# A minibinder at the helix and sheet of a DUF3006 protein

The target was a DUF3006 domain-containing protein from Bacillaceae, possibly a single domain of the full protein. Its binding site joined the edge of a β-sheet to a helical stretch, where hydrophobic side chains lay among charged and polar ones.

Target sequence: MKGFLDRIEDQQFAVILVEELNQEFILPKEKLPPDSTEKSYFDVTVENGQITAITWNEQETSAQQQKVDDMMEKLRSKSKGSKYKK

Starting minibinder, 94 residues: GPPPPRRFRVTIVLRDDDDRDVVEAELSLAQARRFIDKLADWLGAPPPGRPGESDVVEYTVYRRPDGTAVPPGEEPPPDAEEVTVRIRELPPPQ

The binder laid its helix across both surfaces, reaching from the target's Phe4 and Tyr41 in the sheet to its Val68, Met71, Met72 and Leu75 in the helical stretch. All structures and changes in binding were computed, not measured. Each design was made from, and compared with, the best one so far, called the reference. Swaps were carried forward only where stated.

## The binder's helix and neighbouring strands

The first design put arginine in place of Ala30 and lysine in place of Arg34, both in the binder's helix. Ala30 had rested against the target's Phe4 and Tyr41, with a backbone hydrogen bond to Glu19, while Arg34 had touched target Lys39, Gln65 and Val68. Introduced into this binder, the pair was a severe setback for predicted binding. No reliable bound arrangement emerged, so new contacts could not be assigned. Arginine may have been too large for the alanine's space, although neither swap was tested alone.

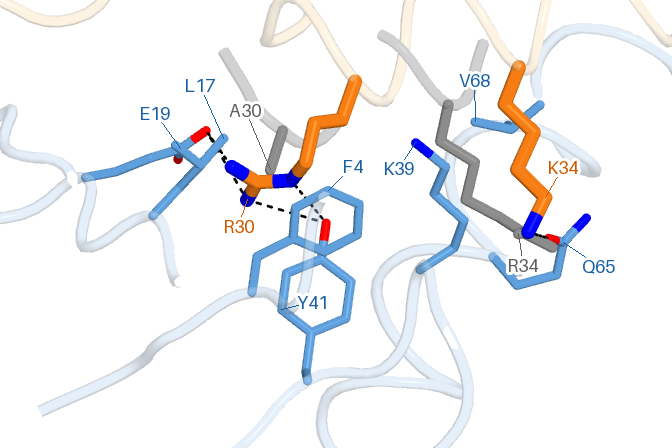
Arginine in place of Ala30 and lysine in place of Arg34, with old side chains gray, new ones orange, and target residues including Phe4, Tyr41 and Val68 blue. Each close-up shows one of several predicted models, with close polar atoms joined by dashes; the text follows the consensus of the predictions, so the two can differ.

Methionine in place of Arg33 came with glycine in place of Leu39. Arg33 had formed salt bridges with the target's Asp6 and Glu24, close to the like-charged Arg7, and Leu39 had grazed target Met72 and Leu75. The predicted call was reduced binding. Met33 lay against target Phe4 and Asp6, and the binder shifted. Either the lost charge pairs or glycine's tendency to loosen a helix could have been responsible.

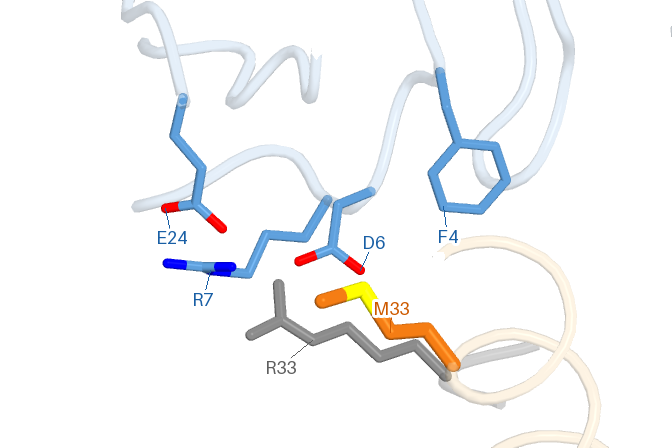
Methionine in place of Arg33, with target Phe4, Asp6, Arg7 and Glu24.

The next design had isoleucine in place of Leu27, in the second strand, and leucine in place of Trp42, in the helix. Leu27 had touched the target's Lys67 and Met71, and Trp42 had covered target Met72, Leu75 and Arg76. This variant's modelled grip was looser than before. Ile27 no longer reached target Lys67, nor Leu42 target Arg76, suggesting that one or both covered too little of the helical surface.

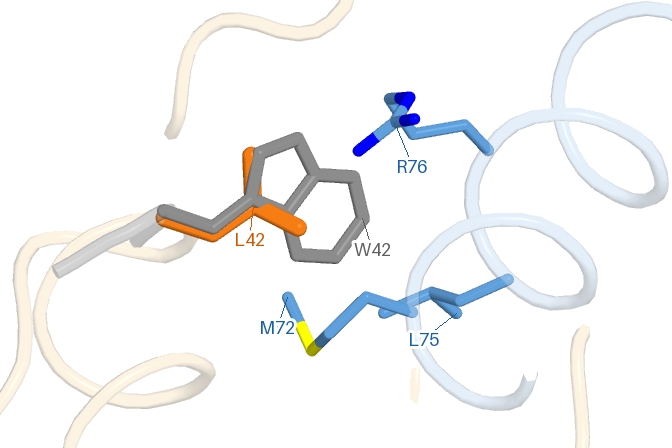
Leucine in place of Trp42, with target Met72, Leu75 and Arg76.

Leucine in place of Ala30 was paired with histidine in place of Gln31. The alanine had faced the target's Phe4 and Tyr41, while the glutamine had hydrogen-bonded to target Gln64 and touched Val68. The swaps left the predicted hold far looser than the reference's. Leu30 spread onto target Leu17 and Glu19, and His31 bonded to target Tyr41 as well as Gln64, but binder Arg33 lost its bridge to target Asp6. Both designs with a larger residue 30 fared very poorly, so crowding against the sheet was a plausible cause.

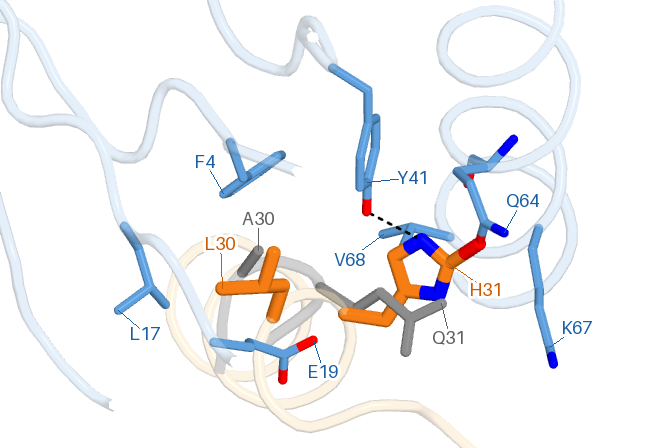
Leucine in place of Ala30 and histidine in place of Gln31, with target residues including Phe4, Leu17, Tyr41 and Gln64.

Arginine then went in place of both Ile12, a first-strand residue touching the target's Leu75, and Trp42, which spanned target Met72, Leu75 and Arg76. The predicted advantage went to the reference. Arg12 kept its contact and added a hydrogen bond to the backbone of target Leu75. Arg42 retained only the packing against target Met72 and brought its charge near Arg76. Repulsion and poorer hydrophobic cover probably outweighed the new bond.

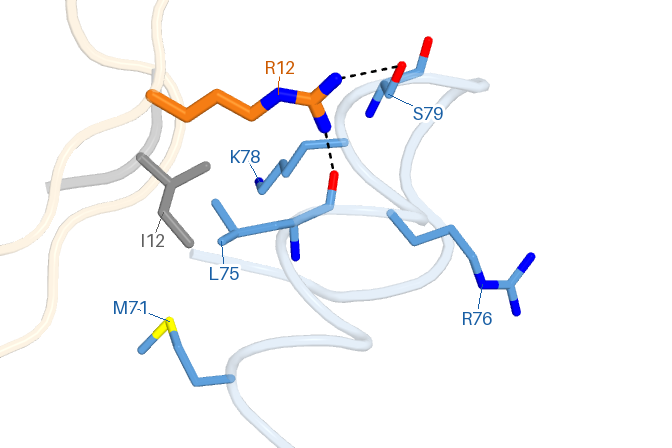
Arginine in place of Ile12, with target residues including Met71, Leu75 and Arg76.

Another design put leucine in place of Phe35 and phenylalanine in place of Trp42. Phe35 had lain against the target's Val68, Met71 and Met72, and Trp42 against target Met72, Leu75 and Arg76. According to the prediction, this variant bound better than the reference, and both swaps were carried forward. The smaller side chains kept the same partners, while binder Leu14 gained contact with target Leu75 and Ser79. Trimming bulk while staying hydrophobic may have let the surfaces settle together. The credit belonged to the pair, though phenylalanine preserved a packing contact with target Arg76 that leucine and arginine had lost.

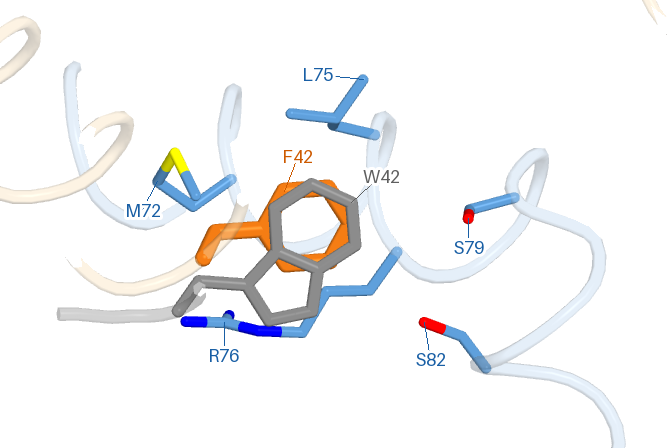
Phenylalanine in place of Trp42, with target residues including Met72, Leu75 and Arg76.

On this new reference, methionine went in place of Gln31, which had hydrogen-bonded to the target's Gln64 and touched its Val68. The swap was a setback for predicted binding. Met31 touched both partners but made no hydrogen bond. As this was the only swap, it suggested that the amide supplied a polar match that a nonpolar chain of similar length could not.

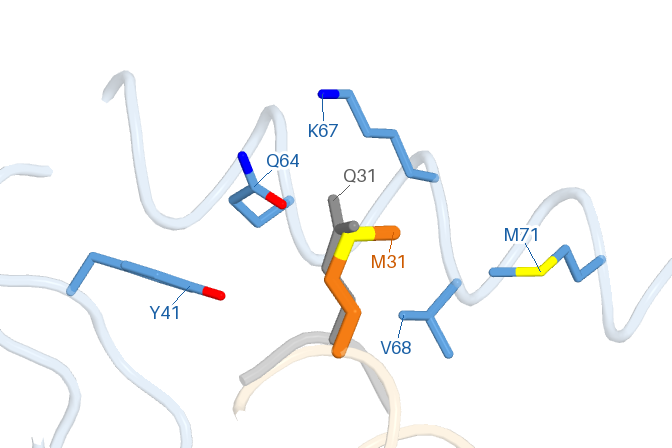
Methionine in place of Gln31, with target residues including Tyr41, Gln64 and Val68.

## Around the target's sheet and Leu75

Glutamine in place of Leu14 came with methionine in place of Arg50. From the first strand, Leu14 had touched the target's Leu75, Lys78 and Ser79. From a loop, Arg50 had bridged to target Asp6, near Arg7. The predicted call was no real change in binding. Gln14 stayed against target Leu75 and bonded to its backbone, while Met50 found no lasting partner. The loop's salt bridge seemed dispensable, perhaps because the adjacent positive charge had offset it.

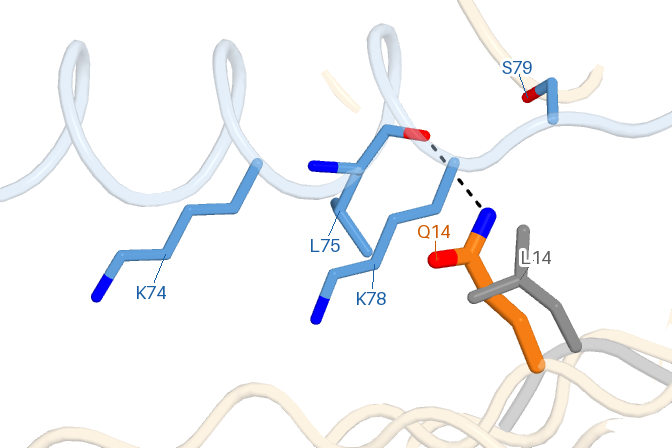
Glutamine in place of Leu14, with target Lys74, Leu75, Lys78 and Ser79.

Isoleucine was tried in place of Arg34 in the binder's helix. The arginine had lain along the target's Lys39 and Gln65, bonded to the backbone of Gln65 and formed a salt bridge with target Asp69. The variant's computed grip was tighter than before, and it became the reference. Ile34 touched target Phe4, Lys39 and Val68, linking the sheet to the helical stretch, and binder Lys38 gained a hydrogen bond to target Gln65. Hydrophobic packing at this junction was apparently worth more than the arginine's polar bonds, which had to compete with water.

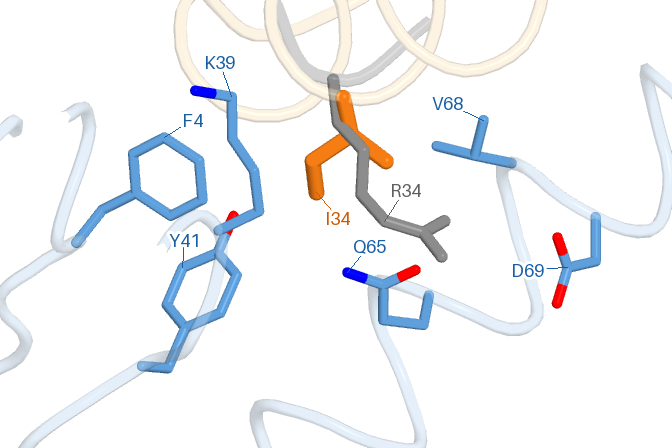
Isoleucine in place of Arg34, with target residues including Phe4, Lys39, Val68 and Asp69.

Leucine in place of Pro2 was combined with tyrosine in place of Leu29. Pro2, in the binder's tail, had touched the target's Leu21. Leu29, in the helix, had touched target Leu17 and made a backbone hydrogen bond to Glu19. The swaps left the modelled hold looser than the reference's. Those contacts survived, and Tyr29 added a hydrogen bond to target Asp6, which lost its bridge to binder Arg50. The contacts did not clearly explain the decline, though tyrosine's bulk or a more flexible tail might have contributed.

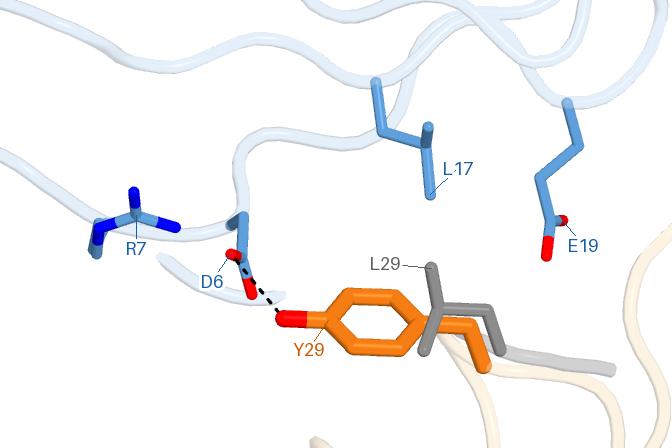
Tyrosine in place of Leu29, with target Asp6, Arg7, Leu17 and Glu19.

## Strands and loops at the rim

In the binder's fourth strand, isoleucine went in place of Val83, which had no steady target contact in the reference. The predicted comparison was a tie. Ile83 only brushed the target's Ser79, so the extra carbon probably buried too little surface to matter.

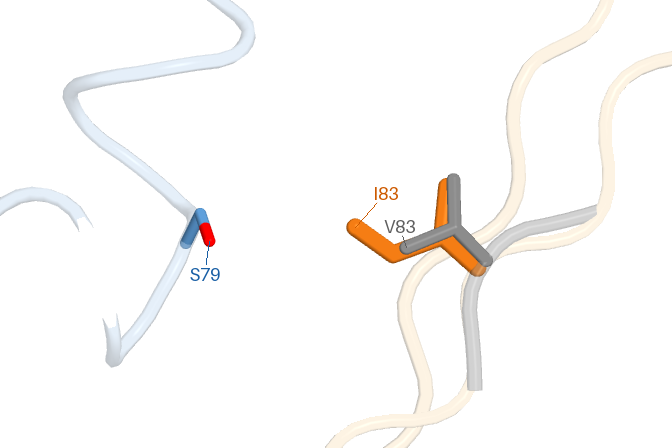
Isoleucine in place of Val83, with target Ser79.

Threonine took the place of Ser28, a loop residue just before the binder's helix that had grazed the target's Glu19. According to the prediction, this variant bound about as well as the reference. Thr28 made the same faint contact, as might be expected of a similar small alcohol at the rim.

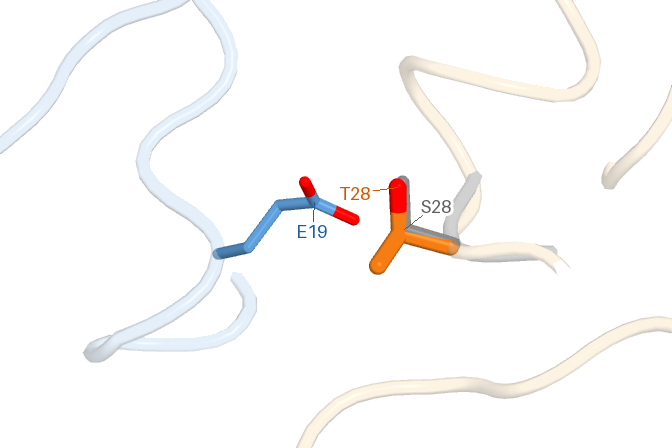
Threonine in place of Ser28, with target Glu19.

Two strands changed together, with threonine in place of Val23 and lysine in place of Glu81. Val23 had touched the target's Met71, and Glu81 had hydrogen-bonded to target Ser79 and the backbone of Lys80. The pair was a setback for predicted binding. Thr23 kept its contact and bonded to target Lys78, but Lys81 had no steady partner, and binder Asp16 lost its bridge to target Lys80. Reversing a charge beside this lysine-rich segment was a likely cost, although added polarity beside target Met71 could also have hurt.

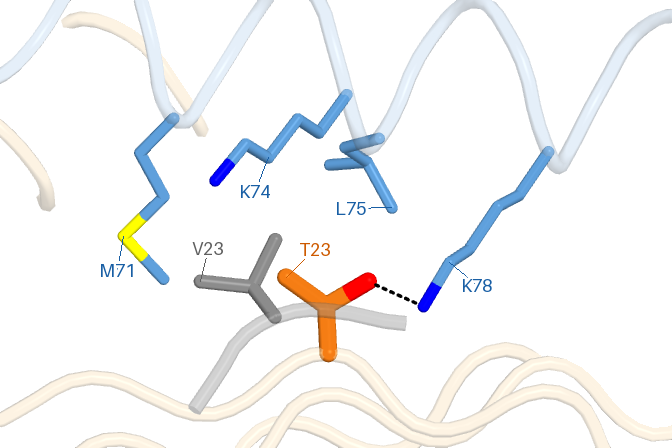
Threonine in place of Val23, with target Met71, Lys74, Leu75 and Lys78.

Glycine went in place of Asp17, a binder loop residue without a steady target partner in the reference. The predicted call was essentially unchanged binding. Gly17 also stayed clear of the target, so there was presumably little to lose by removing the side chain.

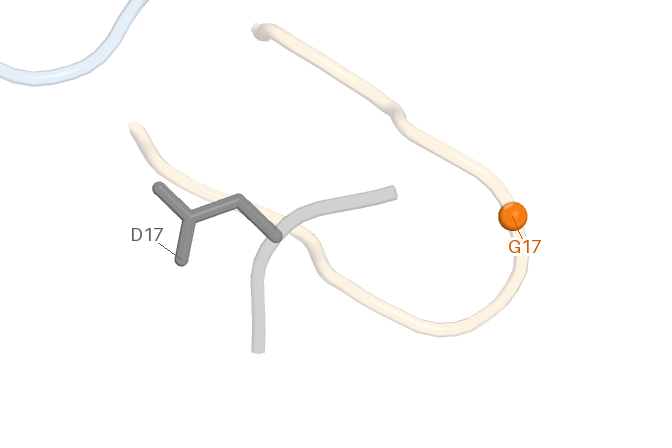
Glycine in place of Asp17, with the old binder laid onto the new pose and no target residue near enough to draw.

## The flanks of the binder's helix and its first strand

Glycine in place of Arg33 came with arginine in place of Lys38. Arg33 had bridged to the target's Asp6 near Arg7, while Lys38 had bridged to target Asp69, bonded to Gln65 and touched Val68 and Met72. The variant's modelled grip was no tighter or looser than before. Arg38 kept target Asp69 and Met72 as partners, whereas Gly33 merely grazed target Lys39, and binder Asp37 and Arg50 lost their salt bridges. The charge pairs over the sheet thus appeared inessential here, unless Arg38 compensated. This made Gly39 a stronger suspect in the earlier design that had removed Arg33.

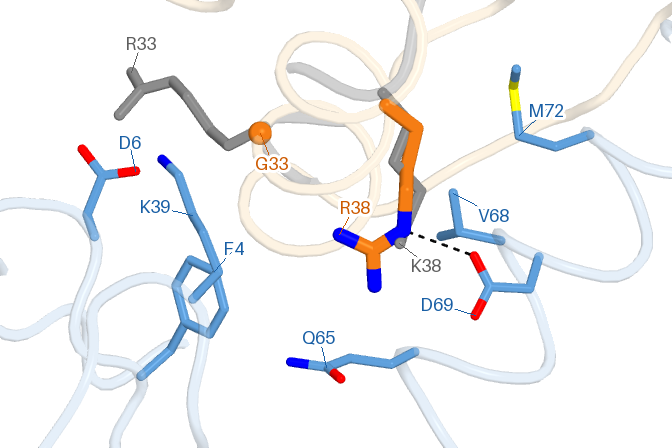
Arginine in place of Lys38 and glycine in place of Arg33, with target residues including Asp6, Lys39, Asp69 and Met72.

Lysine was tried in place of Ser28, which had lightly touched the target's Glu19. The swap left the predicted hold about as it was. Despite their opposite charges, Lys28 formed no salt bridge with the glutamate, perhaps because its flexible side chain remained in the solvent.

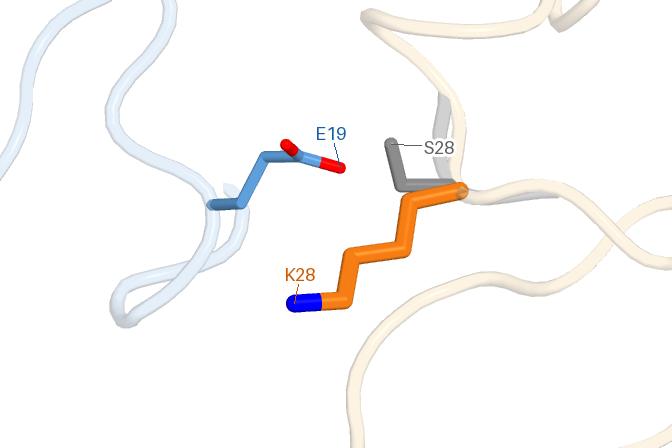
Lysine in place of Ser28, with target Glu19.

Histidine went in place of Leu29, which had touched the target's Leu17 and made a backbone hydrogen bond to its Glu19. Neither variant nor reference had a clear predicted advantage. His29 preserved both interactions, suggesting that a modest ring could stand in for leucine. The bridge from binder Arg50 to target Asp6 vanished here too, so its loss alone was unlikely to explain the tyrosine design's decline.

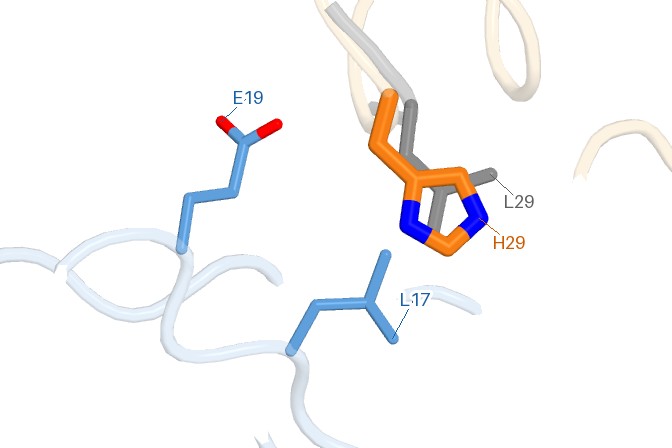
Histidine in place of Leu29, with target Leu17 and Glu19.

Valine went in place of Leu14, which had rested against the target's Leu75, Lys78 and Ser79. According to the prediction, the variant bound much as the reference did. The shorter Val14 only skimmed those residues. Together with the glutamine design, this implied that close packing at position 14 contributed little.

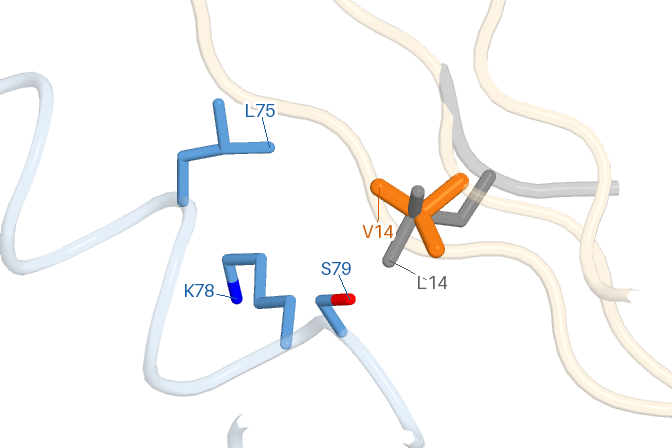
Valine in place of Leu14, with target Leu75, Lys78 and Ser79.

## The interface as a whole

The best design carried isoleucine in place of Arg34, leucine in place of Phe35 and phenylalanine in place of Trp42. It was predicted to bind far better than the starting design, and its interface was modelled with confidence.

Final sequence: GPPPPRRFRVTIVLRDDDDRDVVEAELSLAQARILIDKLADFLGAPPPGRPGESDVVEYTVYRRPDGTAVPPGEEPPPDAEEVTVRIRELPPPQ

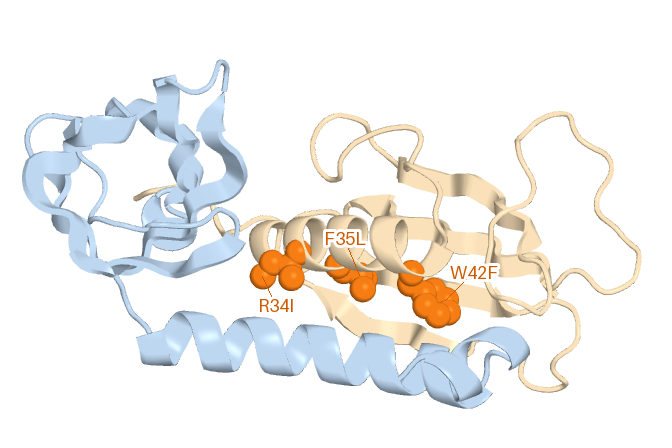
The final complex, with the target pale blue, the binder pale orange and the side chains that differ from the start as orange spheres.

The predictions favored a binder helix with a closely fitted hydrophobic face. That meant a small alanine at 30 against the target's Phe4 and Tyr41, and isoleucine at 34 between target Phe4 and Val68. It also meant leucine at 35 together with phenylalanine at 42, covering target Val68, Met72, Leu75 and Arg76. Among polar residues, glutamine at 31, bonded to target Gln64, had the clearest support. Glutamate at 81 also seemed worth keeping, and either lysine or arginine at 38 could pair with target Asp69.

Binder positions 14, 17, 28, 50 and 83 tolerated the swaps tried, as did 29 with histidine. The predictions disfavored methionine at 31 and, on the less certain evidence of paired swaps, bulk at 30, glycine at 39, leucine or arginine at 42, tyrosine at 29 and lysine at 81. Overall, they favored well-sized nonpolar side chains across the target's sheet and helix over extra polar contacts at the rim.